User: The target is CcmA, an integral membrane protein involved in cell shape determination, from Betaproteobacteria.

Target sequence: MPAERLDAINSRIAEDAVFDGSLSTTEPDLGLRIDGTLHGPVYLGMGGTIHIGPKGVVLDTVIEADHILIEGQVRGTVLARQTLELTGTASLLGDVVYGTLLDVHAGAKLRGRIEYRPLVDEPEGA

Starting minibinder: MEKIEKLFELLGITFDPEDGSLGFKLEPTEEIEDLLEEIAKEEGVPDDPYSFYIDSDASSPYPYKDEPESGKLFMYLLEKAYKKEKENQ

Predicted starting complex, target first:
Amino acid sequence: MPAERLDAINSRIAEDAVFDGSLSTTEPDLGLRIDGTLHGPVYLGMGGTIHIGPKGVVLDTVIEADHILIEGQVRGTVLARQTLELTGTASLLGDVVYGTLLDVHAGAKLRGRIEYRPLVDEPEGA
Amino acid sequence: MEKIEKLFELLGITFDPEDGSLGFKLEPTEEIEDLLEEIAKEEGVPDDPYSFYIDSDASSPYPYKDEPESGKLFMYLLEKAYKKEKENQ
Repeated sequence: MPAERLDAINSRIAEDAVFDGSLSTTEPDLGLRIDGTLHGPVYLGMGGTIHIGPKGVVLDTVIEADHILIEGQVRGTVLARQTLELTGTASLLGDVVYGTLLDVHAGAKLRGRIEYRPLVDEPEGA
Repeated sequence: MEKIEKLFELLGITFDPEDGSLGFKLEPTEEIEDLLEEIAKEEGVPDDPYSFYIDSDASSPYPYKDEPESGKLFMYLLEKAYKKEKENQ
């Protein structure tokens, strides 16, 4: 994950926080860092980035963005419209969609179905 | 250089000797696609490698007899890489 993209993250669920609810925005180029517990869906618009830190926990939900970096735990569905990266501390149980890149570091634990869904360029006449 | 060895280089295959896990970087580029197509023909395995089922805790990367044929080539190659790295420990 490029350092510039991570440095642009502008919202955070703190380590001791528990968020039980939904977050959805079409505002472009937003970033969400999750260091605490998230129980509920997340949708970020175009250019959006979700970064789950090593102590972050995402449960029983769907997270969707263009770029997703997982260092912590995810149980649910991960929709990375472009890039998904799992670090060696990551644990993911559930279904995954990726669009351009799936980067799995040694040490990562992954169980579920992986679907490649390439980005569709502008269709004819778009 | 063997086609499989070149593919592992492009995929960035890494091995963690402490827990025996594999890392890989799958970016469907023309070069990777061409190599996978050639290997699929030589091995006689389905040629849709980019969607698959994975269980990193399982002893076999082909874990389910009832799963679709998709992804079997990629999981077969990861198993070969894993076995090769295990033998070198």

Expert: All structures and binding effects here are computed predictions, not experimental findings.

User: The binder's Leu26 makes a backbone hydrogen bond with target Leu102. How does alanine in place of Leu26 affect recognition?

Expert: Predicted recognition suffers. Alanine keeps that bond and touches target Tyr98, but binder Phe24 loses contact with Leu102. The larger leucine probably supports the neighbouring packing.

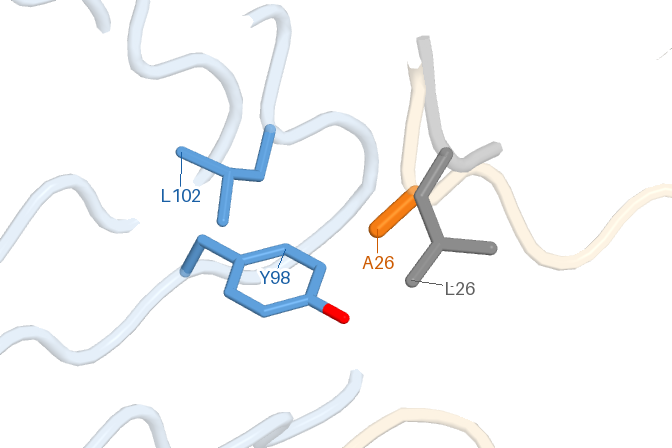
Alanine in place of Leu26 near Tyr98 and Leu102, with the old side chain gray, the new orange and target residues blue. These views use one predicted model apiece and draw its polar contacts as dashes; the text follows the consensus of the predictions, so the two can differ.

User: What do tryptophan in place of Leu22 and threonine in place of Gly23 do to binding? Both originals only graze target His105 and Ala106.

Expert: They weaken predicted binding. Threonine meets His105 and hydrogen-bonds to Ala106's backbone, while tryptophan stays marginal. Added bulk may strain this binder strand, though neither edit can be singled out.

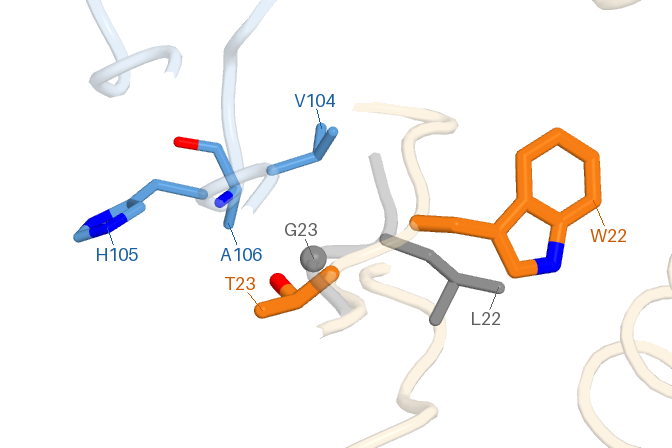
Tryptophan in place of Leu22 and threonine in place of Gly23, near target Val104, His105 and Ala106.

User: Tyr53 rests against target Gly112 and Arg113. Is threonine in place of Tyr53 an improvement?

Expert: No, the prediction is roughly equal. Threonine and binder Ser70 both hydrogen-bond to Arg113, perhaps offsetting the lost ring. The starting sequence remains the working design.

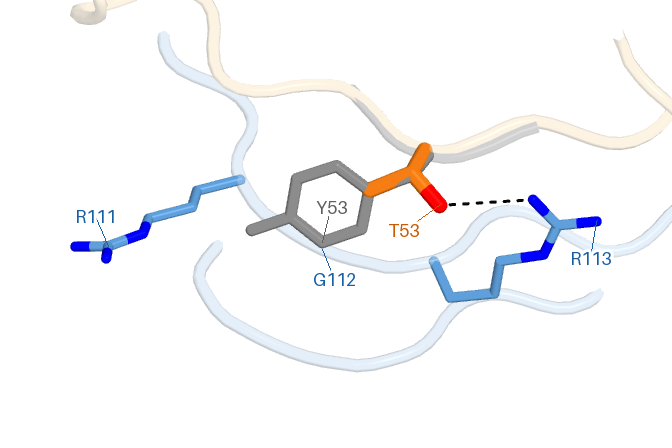
Threonine in place of Tyr53, near target Arg111, Gly112 and Arg113.

User: How does recognition respond to threonine in place of Ser21 and valine in place of Ile54? The serine hydrogen-bonds to target Gly107's backbone; the isoleucine contacts target Leu110 and Ile114 and pairs backbones with Gly112.

Expert: Predicted recognition improves, and both edits enter the working design. Each keeps its predecessor's contacts, and threonine also nestles against Gly107 and target Lys109. Its extra methyl may help, but the credit cannot be divided.

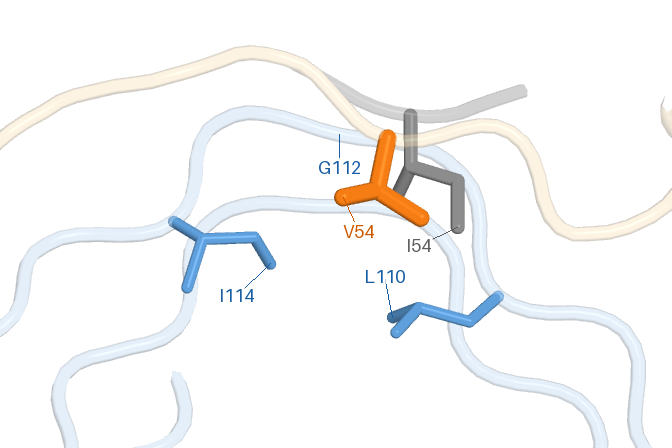
Valine in place of Ile54, near target Leu110, Gly112 and Ile114.

User: Phe52 lies against target Ile114 and pairs with its backbone. What does tyrosine in place of Phe52 do?

Expert: It strengthens predicted binding and is carried forward. The ring keeps its contacts, and a new hydrogen bond reaches target Tyr98, so the added hydroxyl likely explains the gain.

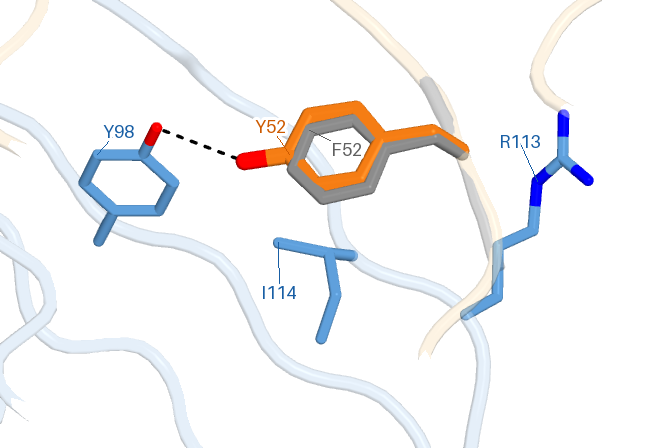
Tyrosine in place of Phe52, near target Tyr98, Arg113 and Ile114.

User: Do valine in place of Thr21 and phenylalanine in place of Pro28 improve the working design? Thr21 hydrogen-bonds to target Gly107, and Pro28 touches target Tyr98 and Tyr116.

Expert: No, they are a large predicted step backward. Valine touches Gly107 without the hydrogen bond, and phenylalanine retains only Tyr116. Either loss could be responsible.

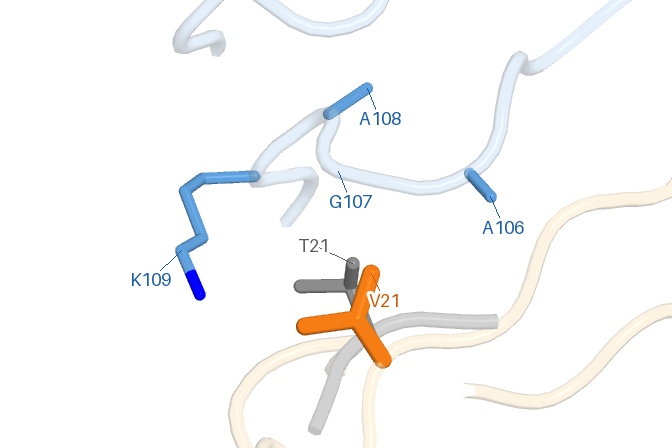
Valine in place of Thr21, near target Ala106, Gly107, Ala108 and Lys109.

User: Val54 sits against target Leu110 and Ile114. How does phenylalanine in place of Val54 affect recognition?

Expert: Predicted recognition suffers badly. The ring reaches the same residues, but binder Tyr52 loses its bond to target Tyr98. A site that accommodates valine or isoleucine is probably too tight for phenylalanine.

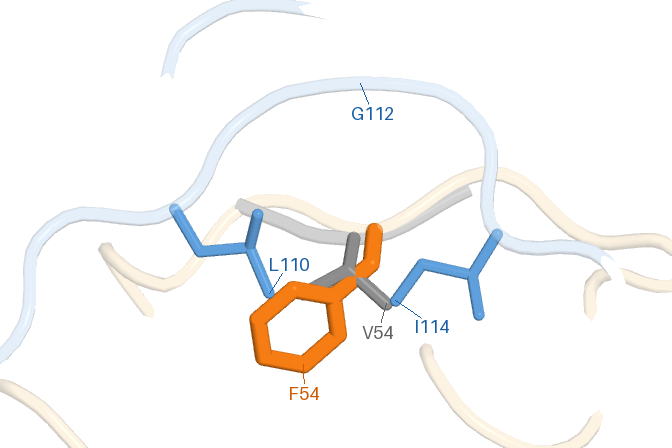
Phenylalanine in place of Val54, near target Leu110, Gly112 and Ile114.

User: Leu22 only brushes target Val104 and Ala106. What does aspartate in place of Leu22 do to binding?

Expert: It sharply weakens predicted binding. Aspartate is just as peripheral, yet binder Thr21 loses its hold on target Gly107. Leucine may steady the binder's own fold in a way a charged residue cannot.

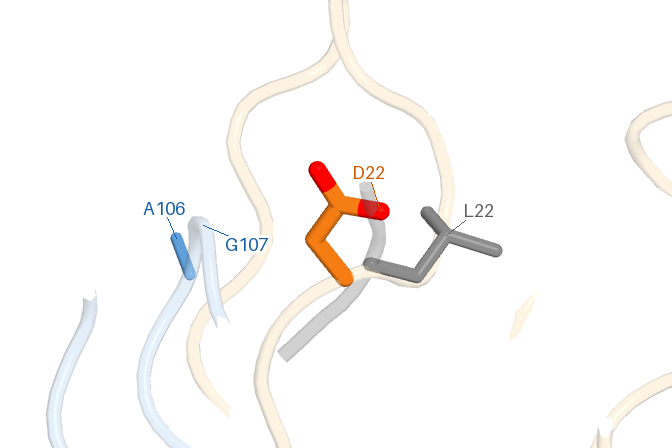
Aspartate in place of Leu22, near target Ala106 and Gly107.

User: Are leucine in place of Phe24 and phenylalanine in place of Lys25 an improvement? Phe24 contacts target Leu102 and Val104, pairing backbones with the latter, while Lys25 lies against target Leu101 and Asp103.

Expert: No, the prediction is far worse. The binder has no reliable modelled placement, so new contacts cannot be described. Losing either the ring beside hydrophobic residues or the positive charge beside Asp103 might matter.

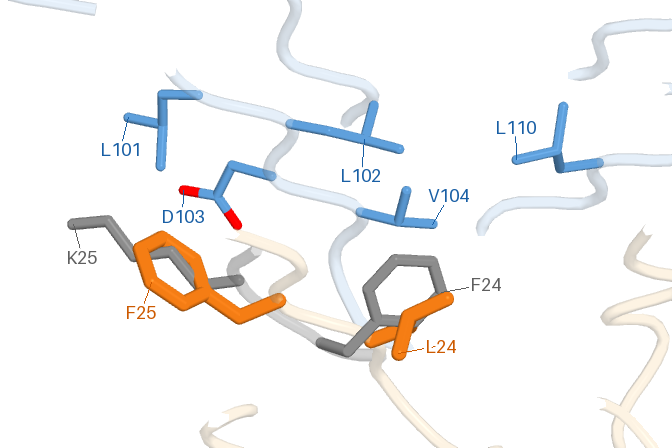
Leucine in place of Phe24 and phenylalanine in place of Lys25, with target Leu101, Leu102, Asp103 and Val104.

User: How do methionine in place of Phe15 and glutamate in place of Thr21 affect recognition? Phe15 skims target Ala106; Thr21 touches and hydrogen-bonds to target Gly107.

Expert: Predicted recognition looks essentially the same, and neither is kept. Methionine remains marginal. Glutamate bonds to Gly107 through its backbone and lies against target Lys109, which may substitute for threonine's hold.

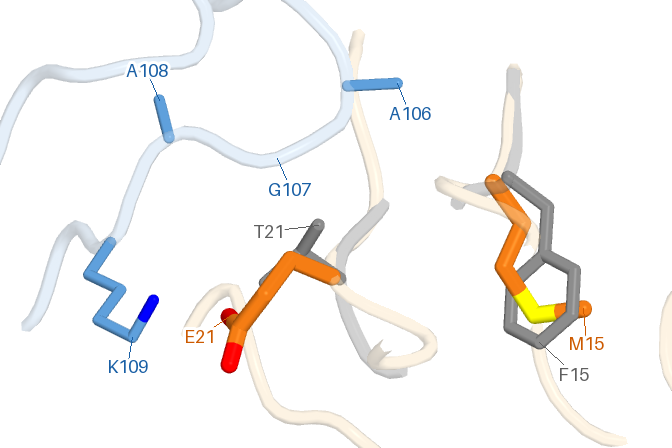
Methionine in place of Phe15 and glutamate in place of Thr21, near target Ala106, Gly107 and Lys109.

User: Asp55 forms a salt bridge with target Arg111. What does methionine in place of Asp55 do?

Expert: It greatly weakens predicted binding. Methionine still touches Arg111 but cannot pair with its charge, the likely cause. Binder Tyr52's bond to target Tyr98 also disappears.

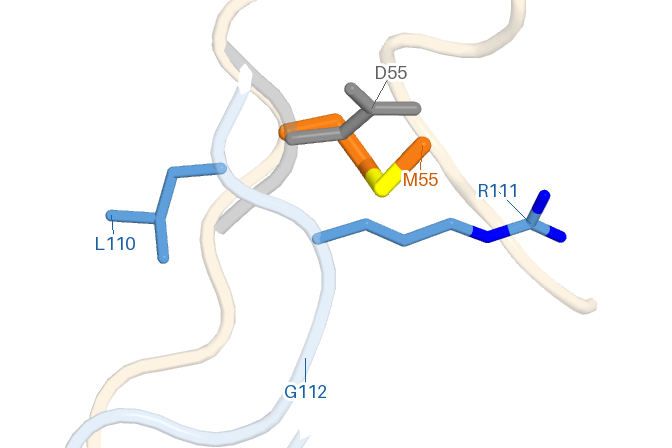
Methionine in place of Asp55, near target Leu110, Arg111 and Gly112.

User: Is lysine in place of Phe15, which hardly meets target Ala106, an improvement?

Expert: No, a predicted step backward. Lysine hardly meets it either, but binder Leu26 and Pro28 lose contact with target Tyr98. The effect seems indirect; perhaps the fold prefers a nonpolar residue here.

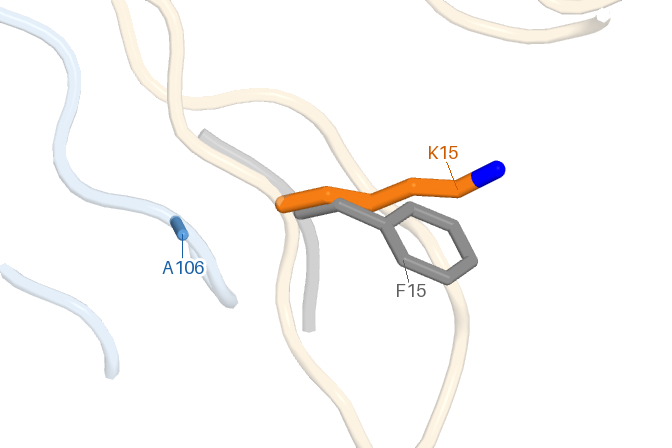
Lysine in place of Phe15, near target Ala106.

User: Asp16 touches target Ala106 and Gly107. How does asparagine in place of Asp16 affect recognition?

Expert: Predicted recognition improves, and the edit joins the working design. Asparagine touches only Ala106, so contacts don't explain the gain. A neutral amide may suit this uncharged stretch of loop better.

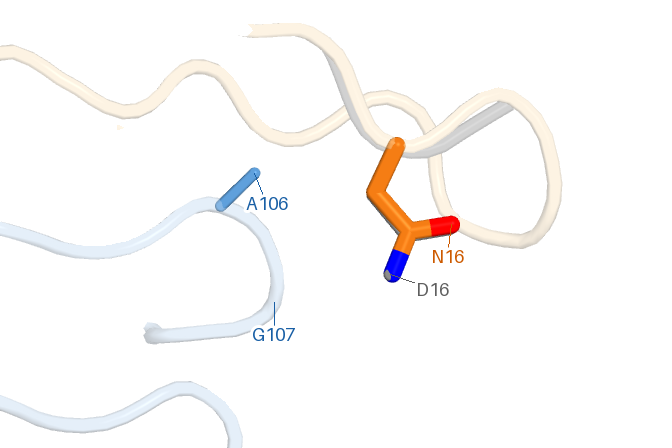
Asparagine in place of Asp16, near target Ala106 and Gly107.

User: What do lysine in place of Pro28 and glutamate in place of Tyr62 do to binding? Pro28 contacts target Tyr98 and Tyr116, and Tyr62 leans on target Arg111.

Expert: They weaken predicted binding. Lysine keeps only Tyr116, and glutamate finds no lasting partner despite being opposite in charge to Arg111. Lost packing at either site could account for it.

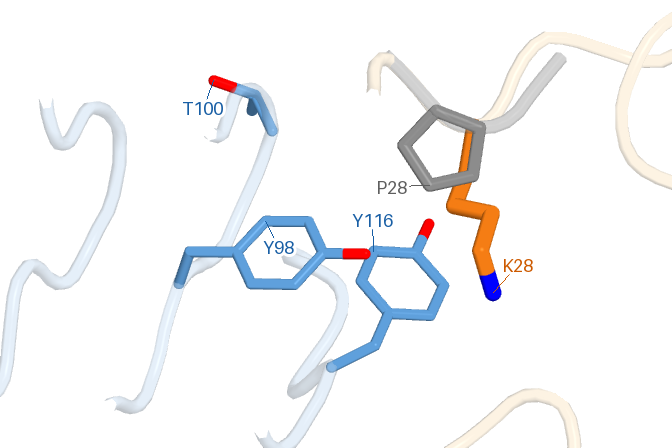
Lysine in place of Pro28, near target Tyr98, Thr100 and Tyr116.

User: Ser56 hydrogen-bonds to the backbone of target Ala108 and Leu110. Is threonine in place of Ser56 an improvement?

Expert: No, it is predicted to be worse. Those bonds persist, while binder Tyr53 shifts from target Gly112 to Arg113. The contacts offer no clear cause, though the extra methyl may crowd the site.

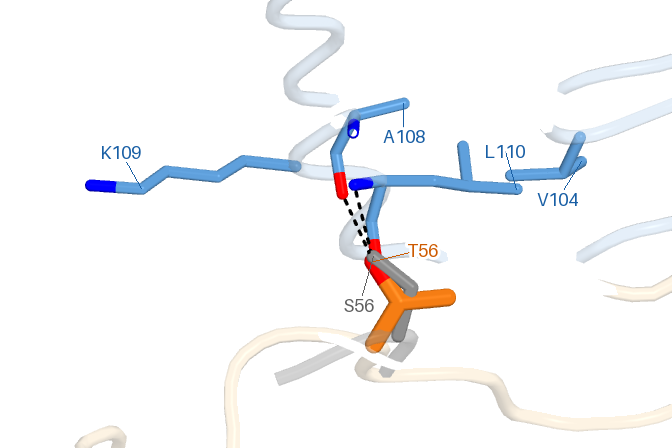
Threonine in place of Ser56, near target Val104, Ala108, Lys109 and Leu110.

User: How does valine in place of Thr21, on its own, affect recognition? The threonine hydrogen-bonds to target Gly107 and touches Lys109.

Expert: Predicted recognition suffers severely. Valine still touches Gly107 but loses the bond and the Lys109 contact, and binder Asn16 leaves target Ala106. Since valine resembles threonine in shape, the missing hydroxyl is the likely cause. Serine and glutamate both maintained a bond to Gly107.

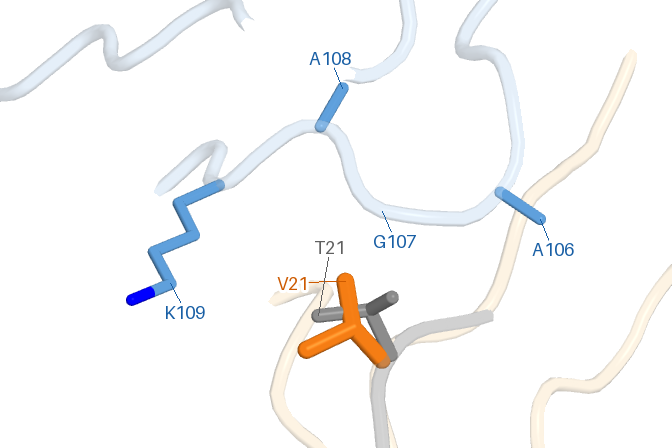
Valine in place of Thr21, near target Ala106, Gly107, Ala108 and Lys109.

User: Which design is best overall?

Expert: The one with asparagine in place of Asp16, threonine in place of Ser21, tyrosine in place of Phe52 and valine in place of Ile54. It is predicted to bind far better than the start, with a confidently modelled interface.

Final sequence: MEKIEKLFELLGITFNPEDGTLGFKLEPTEEIEDLLEEIAKEEGVPDDPYSYYVDSDASSPYPYKDEPESGKLFMYLLEKAYKKEKENQ

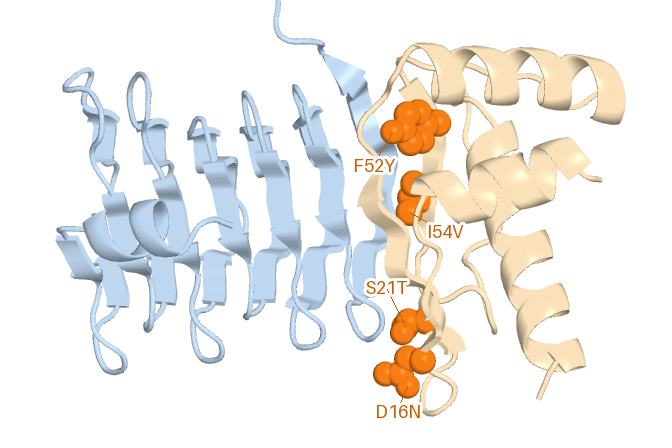
The final complex, with the target pale blue, the binder pale orange and side chains that differ from the start as orange spheres.

User: What does this target want from a binder?

Expert: The predictions favor two binder strands pairing with the target's backbone: positions 24 and 26 with Leu102 and Val104's strand, and positions 52 and 54 with Gly112 and Ile114's.

On the binder, they favor leucine at 26, tyrosine at 52 to reach target Tyr98, a compact branched hydrophobe at 54, and aspartate at 55 facing target Arg111. Along the target's loop, they favor a polar residue at 21 that bonds to Gly107, asparagine at 16 and serine at 56. Phe24, Lys25, Pro28 and Tyr62 seem worth keeping, though each was changed only alongside another edit. Position 53 tolerates tyrosine or threonine.

They disfavor valine at 21, phenylalanine at 54, losing the charge at 55, and putting lysine at 15 or aspartate at 22, even though those last positions scarcely meet the target.